Designing a nanobody against a bacterial CYTH domain protein

The target is a CYTH domain-containing protein from an unclassified Bacillota bacterium, and the binder is a nanobody of 113 residues. All structures and binding effects described here are computed, and none is measured.

Target sequence: MATELEIKYAVNDLQLLDCILCDPLVLTRMDQPQYRSIQMETTYYDTEDGALSARKCTYRLRKENGVSVITLKTPGEGYARGEWAWEGEYLDEAPEKLAGLGAPEELVQLLREVEPVIVCGAKFTRITALLHLDGADCEICGDIGSLIGGGRQEPLCELELELKSGSEAVMLDYAHALAEKYRLSEERKSKFARARALAAPDGD

Starting nanobody: DVQLVESGGGLVQPGGSLRLSCAASESINYIAINAWYRQGPGEQRELVAVITVLVRTVYADSVKGRFTISRDNAKNMVYLLMSNLRPEDTAVYYCNRGGAEPWGQGTQVTVSS

Residues are numbered sequentially along each chain, without an antibody numbering scheme.

The starting design sits across a helical stretch of the target and a neighboring loop that leads into a strand. The nanobody's CDR2 covers the helical part, with residues 52 to 56 hydrogen bonding to the target's Asp18, mostly through their backbone. CDR1 runs alongside the loop and strand, where the binder's Asn29 and Ile31 pair backbone to backbone with the target's Ser37 and Tyr35, respectively. From CDR3, Arg97 and Ala100 reach the target's Gln34 and Pro33.

Each step makes one substitution in the nanobody and compares it with the incumbent, the best design so far.

Step 1. The substitution is Arg56Tyr, in CDR2. The arginine forms a salt bridge and a backbone hydrogen bond with the target's Asp18, and lies against Asp18 and Cys19. As a result of Arg56Tyr, predicted affinity falls sharply, and the incumbent stays. The variant has no reliable pose, so its contacts cannot be read. Tyrosine is neutral, and the likely cost is the loss of a positive partner for the aspartate.

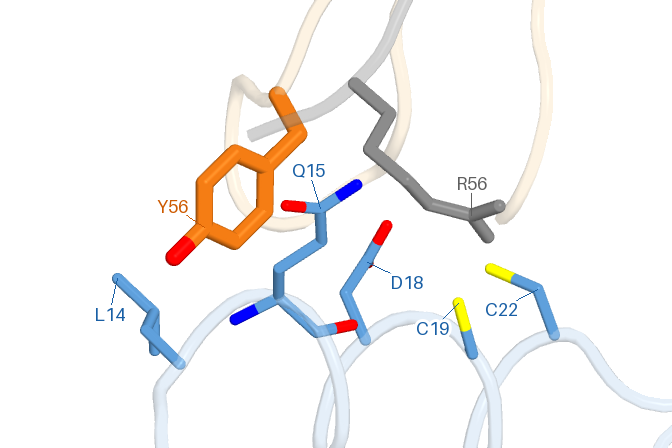
Arg56Tyr near the target's Gln15, Asp18 and Cys19, with the old side chain in gray, the new one in orange and target residues in blue. Each close-up shows one of several predicted models, with close polar atoms joined by dashes; a bond that most other predictions lack is treated as absent in the text.

Step 2. Arg56Ser replaces the same salt-bridging arginine with a small polar residue. Compared with the incumbent, its predicted binding is judged far worse, and it is set aside. Serine does hydrogen bond to the target's Asp18, but the salt bridge and the packing are gone. A neutral hydrogen bond appears to be a poor replacement for a long, charged side chain.

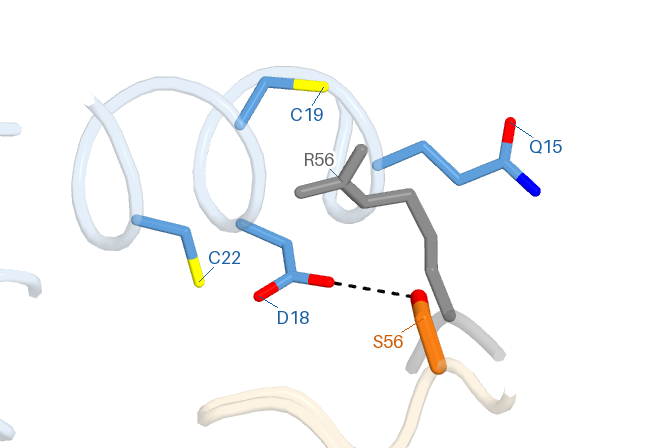
Arg56Ser with the target's Gln15, Asp18, Cys19 and Cys22.

Step 3. Leu54Asn alters a CDR2 residue that nestles among the target's Leu14, Leu17, Asp18, Leu21 and Ile144, and whose backbone bonds to Asp18. Set against the incumbent, the variant is predicted to be a much weaker binder, and leucine stays. No dependable pose emerges. Asparagine is close to leucine in size, so polarity is the probable problem: an amide gives up its bonds to water and gains little among hydrocarbon side chains.

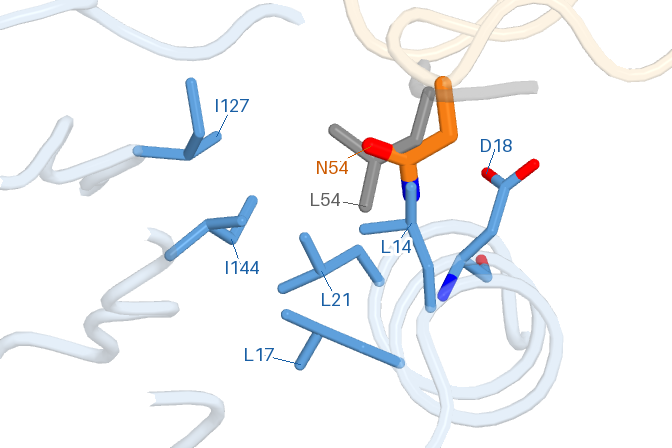
Leu54Asn, laid onto the earlier design's pose, with the target's Leu14, Leu17, Leu21 and Ile144.

Step 4. Next we look at Thr52Ser, in CDR2, where threonine hydrogen bonds to the target's Asp18 and touches Cys22. The predicted call is that binding stays about the same, so the incumbent remains. Serine keeps the hydrogen bond but loses the Cys22 contact. The hydroxyl that both residues share seems to be enough in this design.

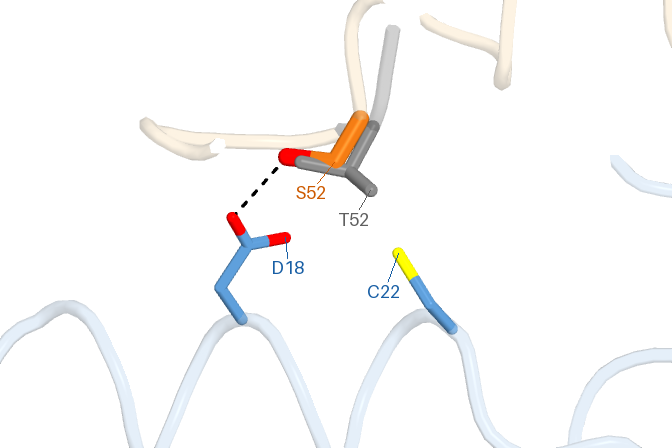
Thr52Ser with the target's Asp18 and Cys22.

Step 5. Let's talk about Val55Gly. This CDR2 valine rests on the target's Leu14, Gln15 and Asp18, with a backbone hydrogen bond to Asp18. The substitution helps predicted binding, and the variant becomes the incumbent. Glycine makes no lasting contact with the target. Next door, the binder's Arg56 gains packing against Gln15 but gives up its Cys19 contact and its backbone bond to Asp18. These contacts do not explain the gain. One possibility is that glycine, which allows backbone angles that valine resists, lets the loop turn with less strain.

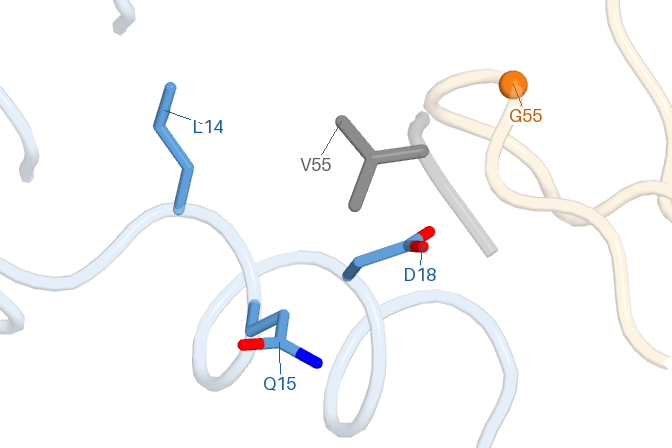
Val55Gly with the target's Leu14, Gln15 and Asp18.

Step 6. Val53Thr changes a CDR2 valine that, in the incumbent, sits against the target's Leu21, Cys22 and Tyr35. Under Val53Thr, the modelled interface becomes much weaker, and valine is retained. The variant cannot be placed on the target with confidence. Threonine has nearly the shape of valine, with a hydroxyl in place of a methyl, which suggests that this site needs a nonpolar surface.

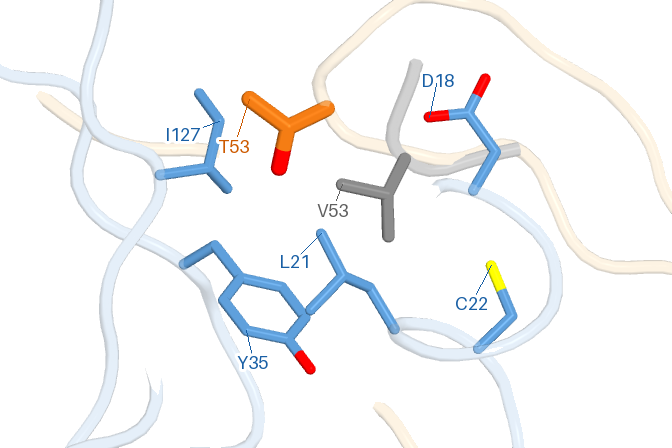
Val53Thr with the target's Leu21, Cys22 and Tyr35.

Step 7. Tyr30Val takes us to CDR1, where the tyrosine lies against the target's Gln34 and Arg36. With this substitution, predicted affinity roughly holds, and the incumbent is unchanged. Valine still touches Gln34 but no longer reaches Arg36, so the Arg36 contact probably contributes little.

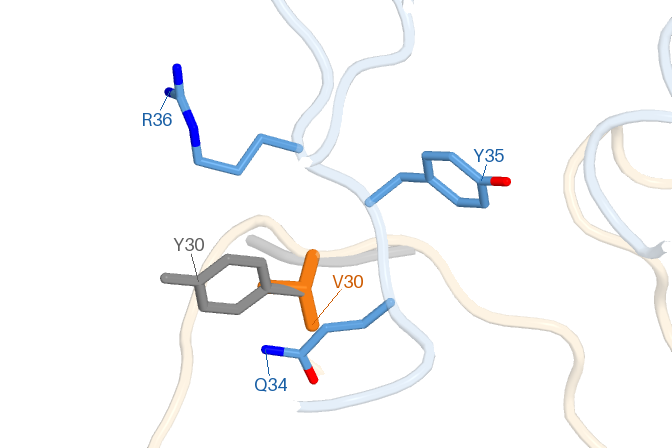
Tyr30Val with the target's Gln34, Tyr35 and Arg36.

Step 8. Tyr30Phe removes only the hydroxyl from that same ring beside the target's Gln34 and Arg36. Compared with the incumbent, its predicted binding is judged about equivalent, and tyrosine stays. Phenylalanine preserves both contacts. Taken with the valine result, this suggests that neither the hydroxyl nor the ring is essential.

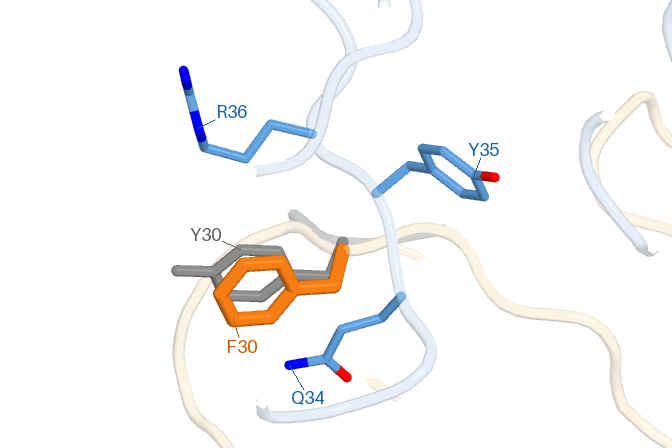
Tyr30Phe with the target's Gln34, Tyr35 and Arg36.

Step 9. Arg97Gly removes a CDR3 side chain at a position that hydrogen bonds to the target's Gln34. Set against the incumbent, the variant is expected to be a far weaker binder, and it is dropped. Glycine has no persistent contact, and the binder's Ala32 also loses its packing on Gln34. The arginine may therefore hold Gln34 in place against CDR1, although glycine could also loosen CDR3 itself.

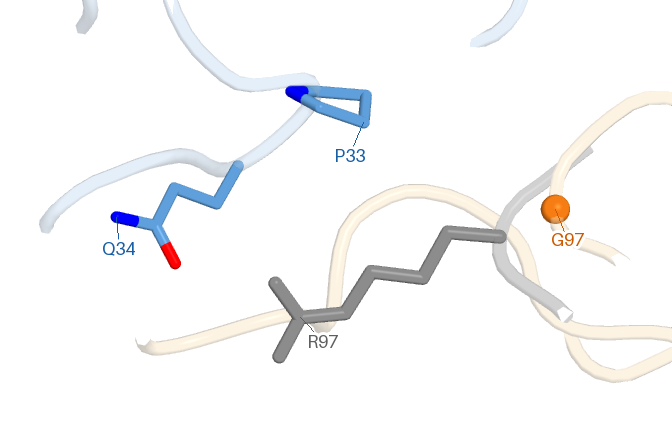
Arg97Gly with the target's Pro33 and Gln34.

Step 10. Now consider Ile33Leu, in CDR1. In the incumbent, the isoleucine touches only the target's Cys22. The predicted call is enhanced binding, and this variant, carrying both Val55Gly and Ile33Leu, becomes the incumbent. Leucine meets Cys22 and also Leu27, a contact that isoleucine made in the starting design. The two residues are isomers, but leucine branches farther from the backbone, which probably suits this hydrophobic patch better.

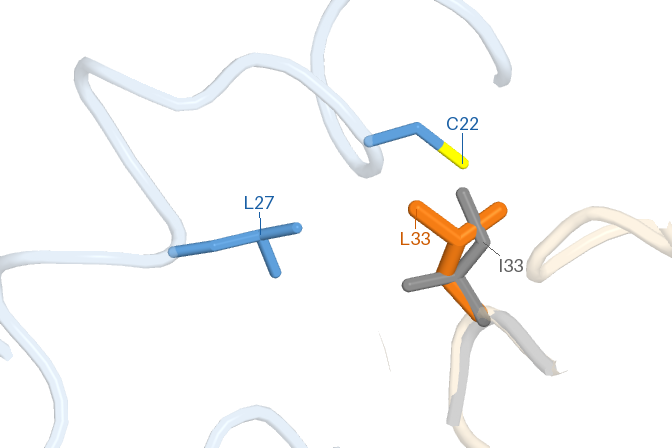
Ile33Leu with the target's Cys22 and Leu27.

Step 11. Let's turn to Leu33Tyr, which replaces the leucine now resting on the target's Cys22 and Leu27. It hurts predicted binding badly, and leucine is kept. No trustworthy pose is found. Since both aliphatic residues are accommodated here, a rigid ring with a polar tip is probably too large or the wrong shape.

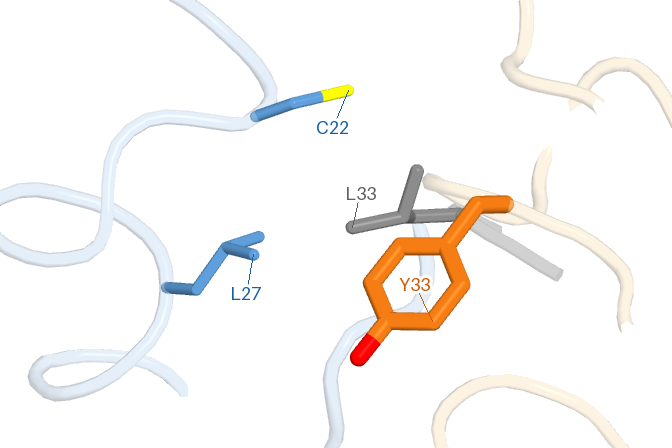
Leu33Tyr with the target's Cys22 and Leu27.

Step 12. Thr52Ser is tried again, now alongside Gly55 and Leu33. Here the threonine hydrogen bonds to the target's Asp18 and presses against both Asp18 and Cys22. Under Thr52Ser, the modelled interface becomes weaker, so threonine stays. Serine again keeps the hydrogen bond and loses the packing. The methyl group may count for more in this interface than it did in step 4. A substitution that looks neutral in one design need not be neutral in the next.

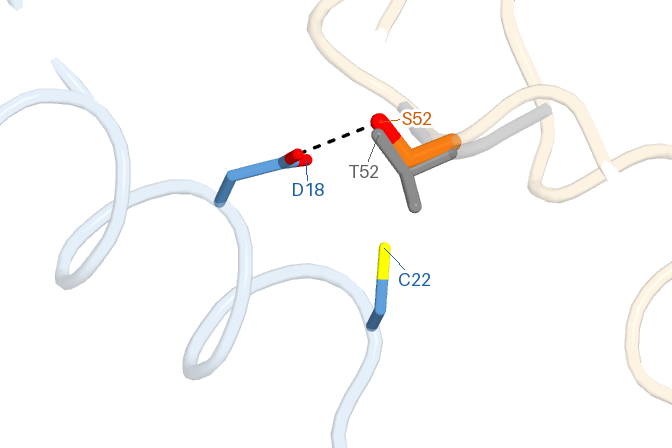
Thr52Ser in the design carrying Gly55 and Leu33, with the target's Asp18 and Cys22.

Step 13. Gly98Asp adds an acidic side chain to CDR3, at a position with no regular contact with the target. As a result, predicted affinity decreases, and glycine remains. Aspartate makes no regular contact either, so the contacts offer no explanation. It might restrict the loop's shape or compete for the binder's adjacent Arg97.

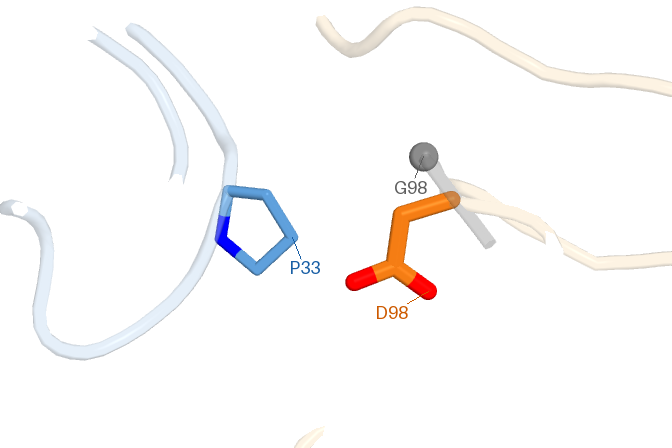
Gly98Asp with the target's Pro33.

Step 14. Arg56Ser returns in the current incumbent, where the arginine lies against the target's Gln15 and keeps its salt bridge with Asp18. Its predicted binding is judged far worse than the incumbent's, and arginine stays. This time there is no credible pose. The arginine's packing partners have changed since step 2 while its salt bridge has persisted, which points to the charge pair as the important feature.

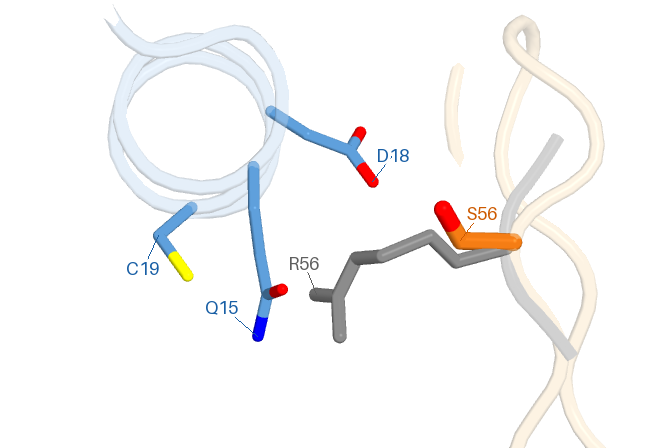
Arg56Ser, laid onto the earlier design's pose, with the target's Gln15, Asp18 and Cys19.

Step 15. Val53Ala shortens the CDR2 residue that contacts the target's Leu21, Cys22 and Tyr35 and bonds through its backbone to Asp18. Set against the incumbent, the variant is predicted to bind much more weakly, and it is not carried forward. Its pose is too uncertain to interpret. Alanine is nonpolar but small, whereas threonine has the size but is polar, so the site appears to need both bulk and hydrophobicity.

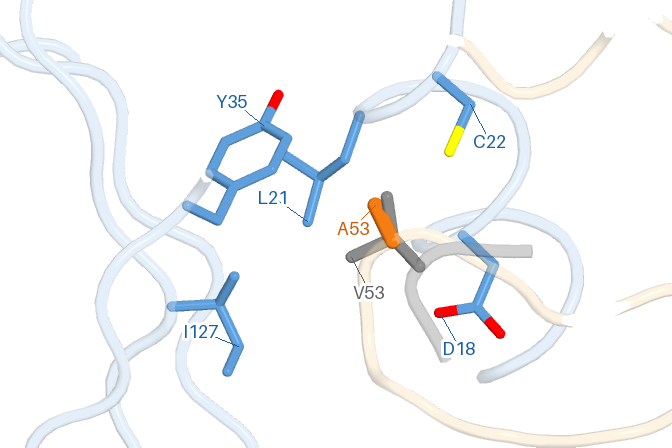
Val53Ala with the target's Leu21, Cys22 and Tyr35.

Step 16. We look next at Asn29Phe, in CDR1. In the incumbent, this asparagine only grazes the target's Tyr35 and Arg36. The predicted call is essentially no change in binding, and the incumbent stands. Phenylalanine finds no stable contact, so a large hydrophobic group at this edge apparently has nothing to settle against.

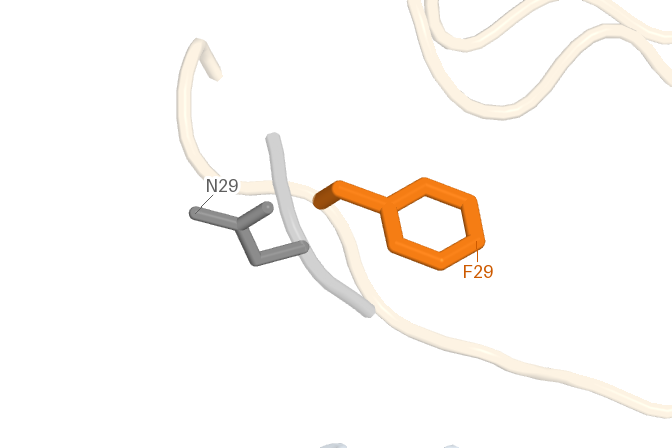
Asn29Phe, with no target residue close enough to be drawn.

The best design overall is the incumbent from step 10, which differs from the start by Val55Gly and Ile33Leu. It is predicted to bind far better than the starting design, and its interface is modelled with confidence.

Final nanobody: DVQLVESGGGLVQPGGSLRLSCAASESINYIALNAWYRQGPGEQRELVAVITVLGRTVYADSVKGRFTISRDNAKNMVYLLMSNLRPEDTAVYYCNRGGAEPWGQGTQVTVSS

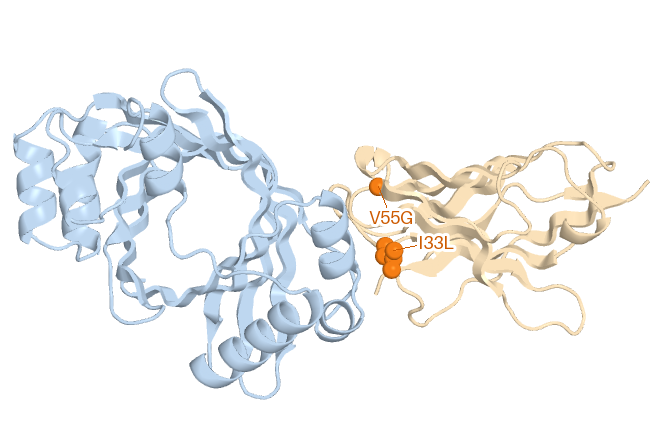
The whole final complex, with the target in pale blue, the binder in pale orange and the changes at positions 33 and 55 as orange spheres.

What does this target want from a binder? The predictions favor a CDR2 organized around the target's Asp18, with a salt bridge from Arg56, a hydrogen bond from Thr52 and backbone bonds from Val53 and Leu54. They also favor well-fitted aliphatic side chains on the surrounding hydrophobic surface: Leu54 against the target's Leu17 and Ile144, Val53 against Leu21, Cys22 and Tyr35, and Leu33 against Cys22 and Leu27. Glycine is preferred to valine at binder position 55, even though it makes no steady contact.

At the target's loop, the predictions favor keeping Arg97 bonded to Gln34. The binder's Ile31 pairs with the backbone of the target's Tyr35 in both the starting and final models, though it is not varied here. Binder positions 29 and 30 tolerate the substitutions tried, without gaining from them.

The changes that the predictions disfavor most are a neutral residue at binder position 56, a polar one at 53 or 54, alanine at 53, tyrosine at 33 and glycine at 97. Aspartate at 98 and, in the final design, serine at 52 carry smaller predicted costs and are also best avoided.